# Mutating a minibinder against DNA primase

A binder for this site on DNA primase had to cover a chemically mixed surface: helices with hydrophobic side chains set among glutamates and glutamines, a short strand offering backbone hydrogen bonds, and an N-terminal tail. Burying the greasy parts meant also accommodating their polar neighbours.

Target sequence, possibly a single domain of the protein: MQEVSPQILADEQPQMIEVTLSEFDELVLDKKALDRLIENPDFNRIIIGKYFALESDRLVGLIKSTNTAAIRDRATIVEKLAGIGYMEAFLRQLGTSLTGIDNPEQRLELLRQIDEFNKQEIETVEGV

Starting minibinder, 63 residues: MKYLSYTSKEITEKGKKAKEVTFYFEDKDEKGETILIFNISIIPKEKGKILLSISTNIYLLKN

In silico complex, binder last:
């Protein structure tokens, strides 16, 4: 029915990457590898389930604790939480930045656009 | 995620003729519709090489 204004998912500004065509193909492989990793049951059990979720919960619990040892160790607990956060952010940003990069229709059109661009350069360098 | 379309236009990059190609994708789920804009610019460099400048914008349309 009604159009709703787009909301930008903006934790950060859009990332811009400059690559050669061969490096672009490496990014496609990275996307496919990331997809396999995120769908892997062992990765989901150990990294997502235990490291990102359970260990994070444990460390947050230690931050709330009035236990003397937990209070003494707060700087280390915060460092461990930040480490988990950095890893989550890396995986999320990699997935977001590469979303759609491995689409075959996009790749075919990109190659066609590159061919057109190169042909225009050749045609404008006509002379004798 | 579903590929929708592309657009392209000529741009100028550091005084050189370049081409900006924008790819549009959508993904729909119970939270709403997500639109992905995958912008790839074809930029000439020295010695006839090209670089691809890639940027991505994600828009969430809520129900």
């Amino acid at each position: 029915m009604q159009e709703v204004s787009p909301q930008i998912l903006a934790d950060e500004q859009p990332q811009m990457i400059e690559v050669t065509l061969s490096e672009f193909d490496e990014l496609v492989l990275d996307k496919k590898a990331l997809d396999r990793l995120i769908e892997n049951p062992d990765f989901n059990r150990i990294i997502i389930g235990k490291y990102f979720a359970l260990e994070s919960d444990r460390l947050v619990g230690l931050i709330k604790s009035t236990n003397t040892a937990a209070i003494r160790d707060r700087a280390t607990i915060v460092e461990k939480l930040a480490g988990i956060g950095y890893m989550e952010a890396f995986l999320r940003q990699l997935g977001t930045s590469l979303t759609g990069i491995d689409n075959p229709e996009q790749r075919l059109e990109l190659l066609r656009q590159i061919d057109e661009f190169n042909k225009q350069e050749i045609e404008t360098v006509e002379g004798v | 995620m579903k590929y929708l379309s592309y657009t392209s236009k000529e741009i100028t990059e550091k005084g050189k003729k370049a081409k900006e190609v924008t790819f549009y994708f959508e993904d729909k789920d119970e939270k709403g519709e997500t639109i992905l804009i995958f912008n790839i610019s074809i930029i000439p460099k020295e010695k006839g090489k090209i670089l691809l400048s890639i940027s991505t914008n994600i828009y969430l349309l809520k129900n």

All structures and outcomes here were computational predictions, untested by experiment. Each round mutated the current lead, initially the starting binder, and was compared with it. Mutations always refer to the binder.

## Round 1: leucine 52 to isoleucine

Leu52, in the binder's fourth strand, made a backbone hydrogen bond with target Val19 and packed against target Leu21 and Phe24. The mutation brought a large predicted loss and was dropped. No reliable binding pose emerged, so the cause was uncertain, but branching next to the backbone may have suited this spot poorly.

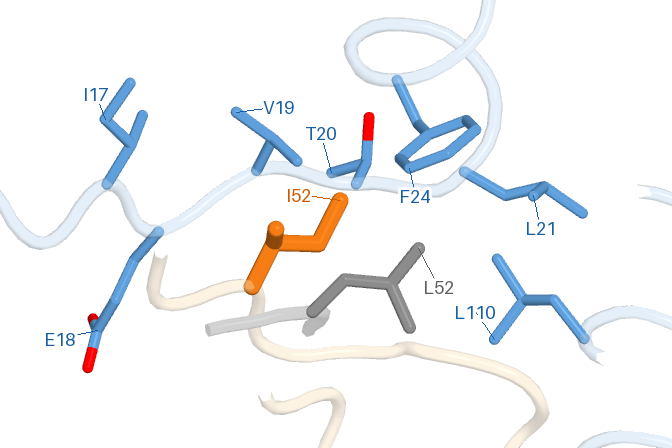
Leucine 52 to isoleucine, overlaid on the earlier pose near target Val19, Leu21 and Phe24, with the old side chain gray, the new one orange and target residues blue. Throughout, dashed lines are the polar contacts of just the one model drawn; the description keeps to bonds found in a majority of the models.

## Round 2: proline 44 to serine

Pro44, in the third strand, rested against target Phe117. The calculation favored serine, and this variant became the current lead. Ser44 only grazed Phe117, but binder Lys45 gained a hydrogen bond to target Asn118, and Leu52 reached target Ile114. Removing proline's backbone constraint probably let the strand settle differently.

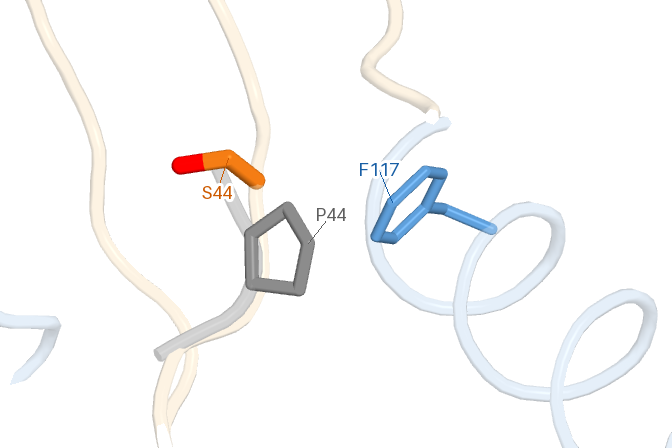
Proline 44 to serine, beside target Phe117.

## Round 3: isoleucine 54 to methionine, asparagine 57 to histidine, leucine 60 to tryptophan

Along the fourth strand, Ile54 paired its backbone with target Ile17, while Asn57 and Leu60 touched target Pro14 and Gln7. Predicted binding was essentially unchanged, so the lead stood. Met54 kept the pairing and packed on target Phe24, His57 stayed on Pro14, and Trp60 merely brushed the tail. The extra bulk apparently added little.

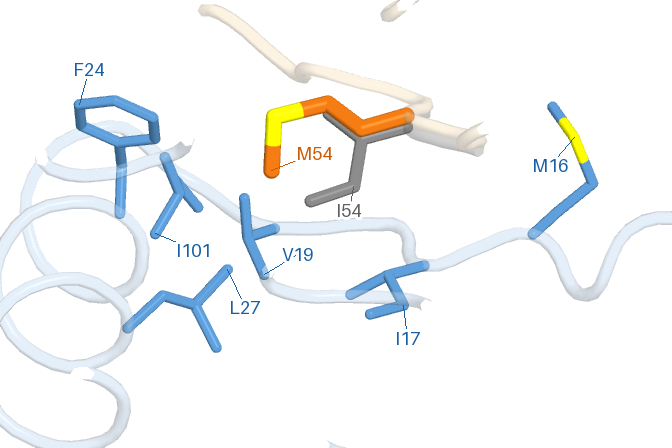
Isoleucine 54 to methionine, near target Ile17, Val19 and Phe24.

## Round 4: tyrosine 6 to phenylalanine, serine 41 to phenylalanine, threonine 56 to valine

Tyr6, in the first strand, hydrogen-bonded to target Glu109. Ser41, in the third, scarcely reached target Leu110, and Thr56, in the fourth, hydrogen-bonded to the backbone of target Ser97. The modelled interaction got stronger, and all three mutations were carried forward.

Phe6 and Val56 gave up their hydrogen bonds but stayed against the same partners. Phe41 packed on target Phe24, Gln106 and Leu110. A ring covering that largely hydrophobic patch was a plausible explanation, though this round could not separate the three contributions.

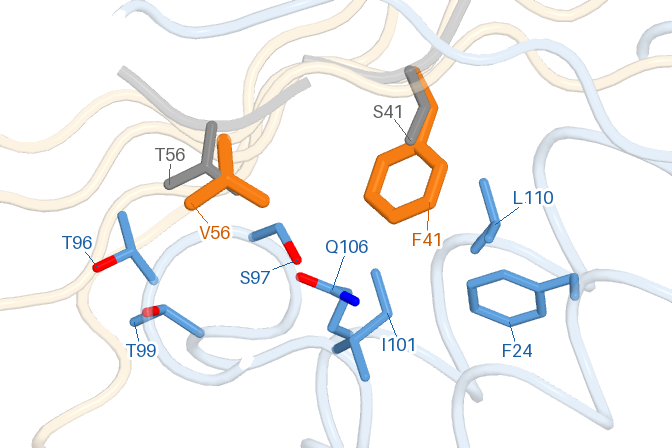
Threonine 56 to valine and serine 41 to phenylalanine, with target Ser97, Phe24, Gln106 and Leu110.

## Round 5: leucine 52 to tryptophan, serine 53 to isoleucine, lysine 62 to glutamine

Leu52 sat against target Leu21, Phe24 and Ile114, Ser53 skimmed the target strand, and Lys62 formed a salt bridge with target Glu3. This variant was a poorer predicted binder and was discarded.

The pose shifted. Trp52 paired with target Ile17 instead of Val19 and reached Leu27 and Ile101, while binder Ile50 lost target Phe117 and Asn118. Ile53 touched target Pro14 and Met16, and Gln62 lacked the salt bridge. The bulky indole may have displaced the strand, but it was not tested alone.

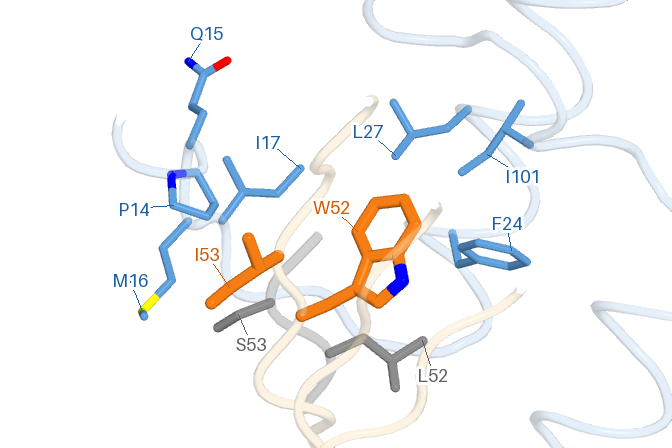
Leucine 52 to tryptophan and serine 53 to isoleucine, near target Met16, Ile17, Phe24 and Leu27.

## Round 6: tyrosine 59 to phenylalanine, leucine 61 to isoleucine, asparagine 63 to tyrosine

These residues followed the target's tail, with Tyr59 on Pro6, Leu61 on Val4 and Asn63 just reaching Gln2. The calculation showed no clear preference, and the lead was kept. Phe59 moved to target Ile8, Ile61 lost steady contact, and Tyr63 met target Met1, suggesting a tail that accepted several arrangements.

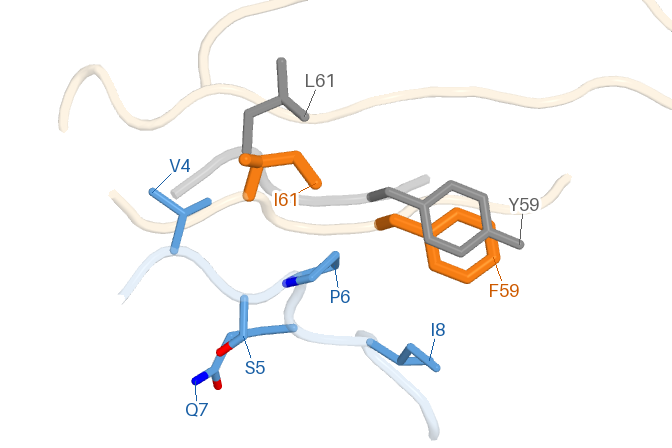
Tyrosine 59 to phenylalanine and leucine 61 to isoleucine, along target Val4, Pro6 and Ile8.

## Round 7: asparagine 63 to glutamine

The binder's last residue had only a glancing contact with target Gln2. Lengthening it was expected neither to help nor to hurt, and it was not adopted. Gln63 found no lasting partner, but there had been little to lose.

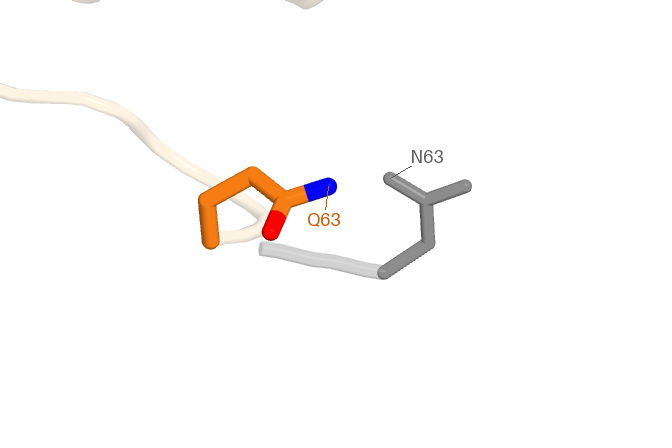
Asparagine 63 to glutamine, with the old binder overlaid on the new pose and no target residue close enough to draw.

## Round 8: lysine 17 to glutamine, glutamate 33 to threonine, lysine 62 to arginine

Lys17, in the second strand, grazed target Phe117 and Glu121. Glu33 had no steady contact, and Lys62 paired with target Glu3. The modelled interaction held level, leaving the lead in place. Gln17 remained marginal and Thr33 stayed clear. Arg62 lost the salt bridge while binder Lys45 gained one with target Glu121, so the changes may have offset each other.

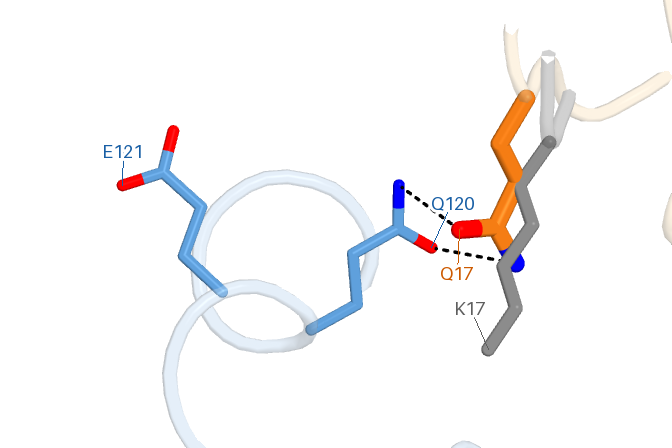
Lysine 17 to glutamine, near target Gln120 and Glu121.

## Round 9: serine 8 to leucine

Ser8, in the first strand, lay just within reach of target Gln113. There was no predicted gain or loss, and serine stayed. Leu8 did pack on Gln113, but covering a polar side chain probably offered little hydrophobic benefit.

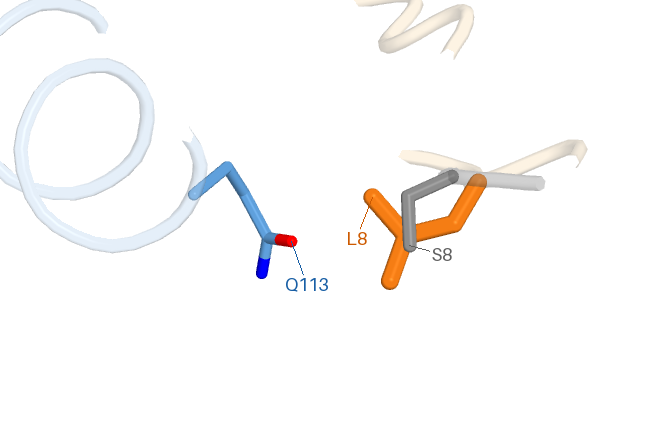
Serine 8 to leucine, beside target Gln113.

## Round 10: leucine 51 to valine

Leu51 lay over Glu18 and Thr20 of the target strand. Valine made a comparable predicted binder and was not retained. It touched only Glu18, suggesting that the Thr20 contact mattered little.

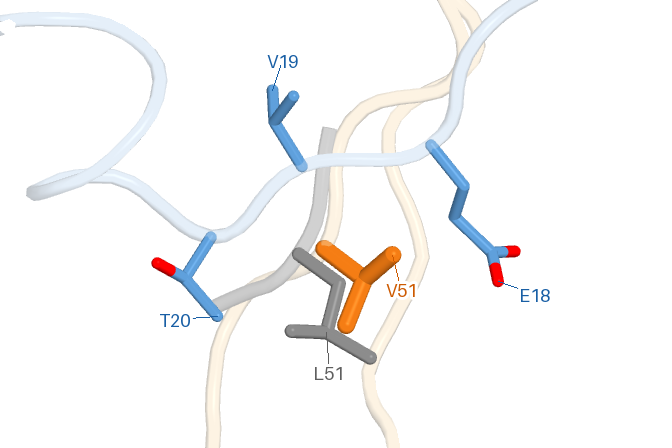
Leucine 51 to valine, with target Glu18, Val19 and Thr20.

## Round 11: lysine 62 to threonine

Lys62, in the binder's terminal loop, held the salt bridge to target Glu3. Predicted binding hardly moved, and the lead was unchanged. Thr62 only brushed target Glu3, Ser5 and Gln7. The ion pair appeared dispensable, perhaps because water competed for both charges.

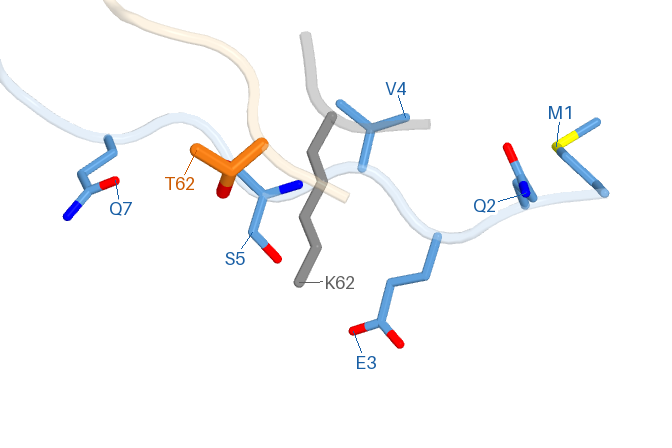
Lysine 62 to threonine, near target Glu3, Ser5 and Gln7.

## Round 12: leucine 52 to isoleucine, serine 53 to proline, valine 56 to threonine

Leu52 paired with target Val19, Ser53 lightly touched target Met16 through Glu18, and Val56 rested on target Ser97. The calculation disfavored the combination, which was set aside.

Ile52 paired with target Ile17 instead and lost Leu21 and Ile114, while binder Ile50 lost Leu21 and Phe117. Pro53 touched target Met16, and Thr56 hydrogen-bonded to the backbone of target Thr96. Isoleucine was a suspect given round 1, although proline could also have distorted the strand.

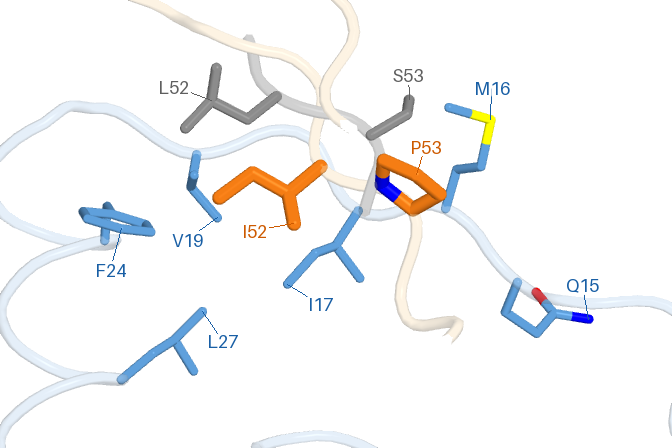
Leucine 52 to isoleucine and serine 53 to proline, with the old binder overlaid on the new pose near target Met16, Ile17, Val19 and Phe24.

## Round 13: phenylalanine 6 to arginine

Phe6 leaned on target Glu109. With arginine the modelled interaction was about as strong, so phenylalanine remained. Arg6 kept the packing and added a salt bridge to Glu109, whose benefit may have been cancelled by the cost of desolvating the charges.

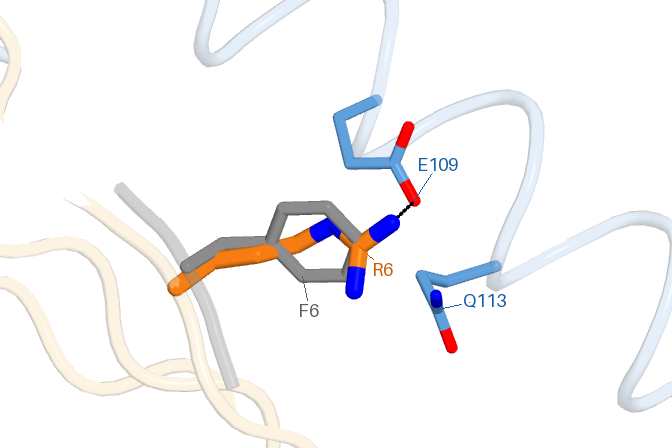
Phenylalanine 6 to arginine, with target Glu109 and Gln113.

## Round 14: lysine 45 to phenylalanine

Lys45, in the third strand, donated a hydrogen bond to target Asn118. The swap was neutral in the calculation and went no further. Phe45 packed against target Phe117 and Glu121, apparently trading a polar contact for packing of similar worth.

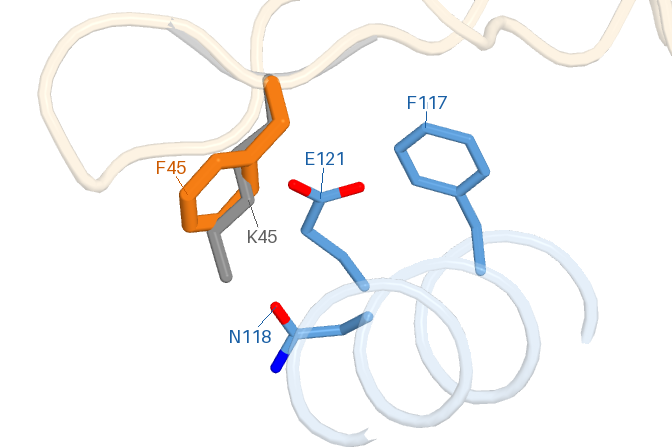
Lysine 45 to phenylalanine, near target Phe117, Asn118 and Glu121.

## Round 15: lysine 19 to glutamate

Lys19, in the second strand, hydrogen-bonded to target Gln113, formed a salt bridge with Glu116 and packed on Phe117. Reversing its charge left predicted binding much the same, and the lead stood. Glu19 kept only the Phe117 contact, so those polar interactions seemed to contribute little.

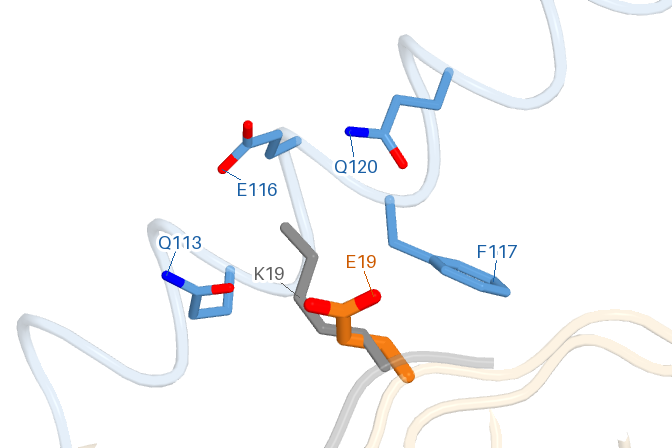
Lysine 19 to glutamate, with target Gln113, Glu116 and Phe117.

## Round 16: alanine 18 to valine, phenylalanine 25 to tryptophan, leucine 51 to tyrosine

Ala18 grazed target Phe117, Phe25 packed on target Asn103 and Gln106, and Leu51 covered target Glu18 and Thr20. Together the mutations were expected to hurt, and none was kept.

Val18 remained peripheral, and Tyr51 touched only Thr20. Trp25 added contact with target Gly100 and a hydrogen bond to Gln106, but binder Phe41 lost Gln106. The larger ring may have disturbed that packing, though no single mutation could be blamed.

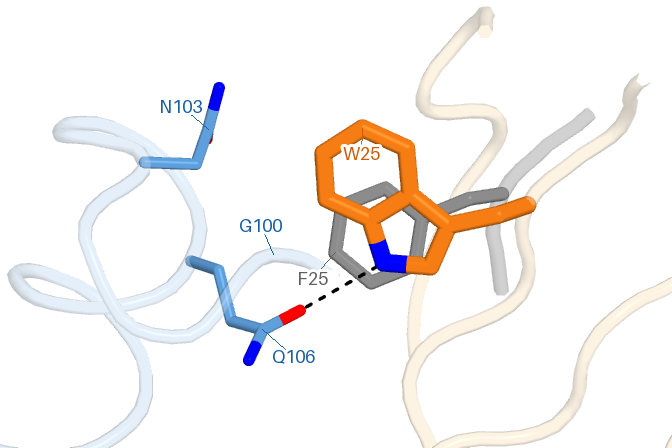
Phenylalanine 25 to tryptophan, near target Gly100, Asn103 and Gln106.

## Round 17: phenylalanine 41 to valine

Phe41 spanned target Phe24, Gln106 and Leu110. The modelled interaction weakened with valine, so phenylalanine stayed. Val41 reached only Leu110, suggesting that the patch needed a large side chain and supporting a role for Phe41 in round 4.

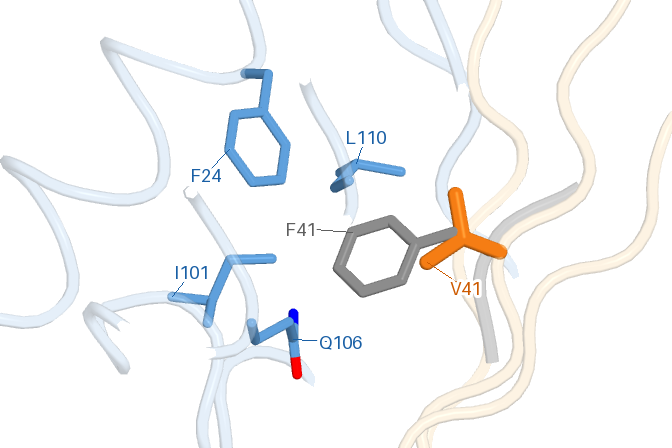
Phenylalanine 41 to valine, with target Phe24, Gln106 and Leu110.

## Round 18: glutamate 33 to aspartate, isoleucine 50 to phenylalanine, leucine 52 to asparagine

Glu33 made no steady contact. Ile50 nestled among target Leu21, Ile114, Phe117 and Asn118, with Leu52 alongside on Leu21, Phe24 and Ile114. The result was a predicted loss, and the lead was retained.

The pose moved, leaving Phe50 on Ile114 alone and Asn52 hardly in contact, while Asp33 stayed clear. The backbone hydrogen bonds from binder positions 52 and 54 both disappeared. A polar amide on a hydrophobic surface, an oversized ring at 50, or both could have been responsible.

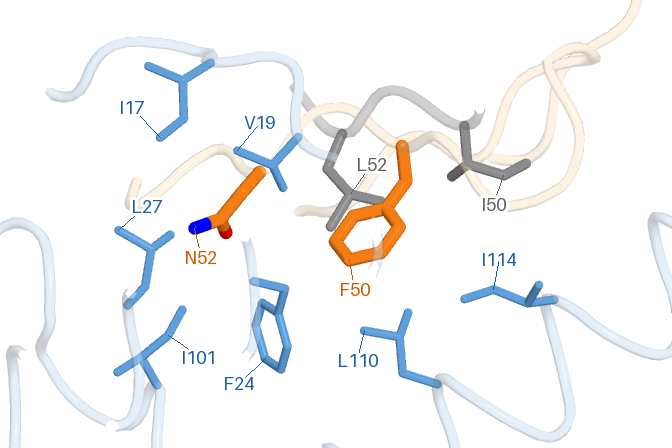
Leucine 52 to asparagine and isoleucine 50 to phenylalanine, with the old binder overlaid on the new pose near target Val19, Phe24 and Ile114.

## The final binder and what the predictions favor

The best design came from round 4 and carried Phe6, Phe41, Ser44 and Val56. It showed a large predicted gain over the start, with a confidently modelled interface.

Final sequence: MKYLSFTSKEITEKGKKAKEVTFYFEDKDEKGETILIFNIFIISKEKGKILLSISVNIYLLKN

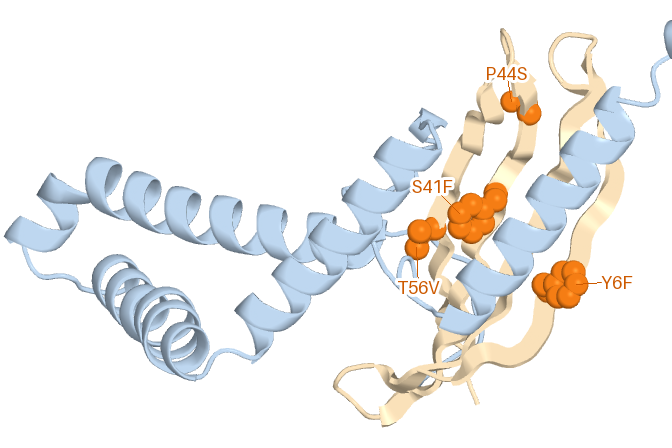
The final complex, with the target pale blue, the binder pale orange and side chains that differ from the start as orange spheres.

The predictions favored a binder that paired its fourth strand with target Ile17 and Val19 and covered the hydrophobic surface of Leu21, Phe24, Leu110, Ile114 and Phe117. That meant a large ring at binder position 41, leucine at 52 and serine over proline at 44. Aliphatic residues at 43, 50 and 54 completed the packing, though their individual worth was not isolated.

Every variant that replaced Leu52, whether with a β-branched, bulky or polar residue, was disfavored, although only isoleucine was tested alone. Shrinking Phe41 was also expected to hurt, and combinations that enlarged position 25 or 50 called for caution. Binder positions 6, 8, 19, 45, 62 and 63 tolerated substitution, and adding or removing a salt bridge there made little predicted difference. The calculation cared most about a close hydrophobic fit with the strand pairing intact.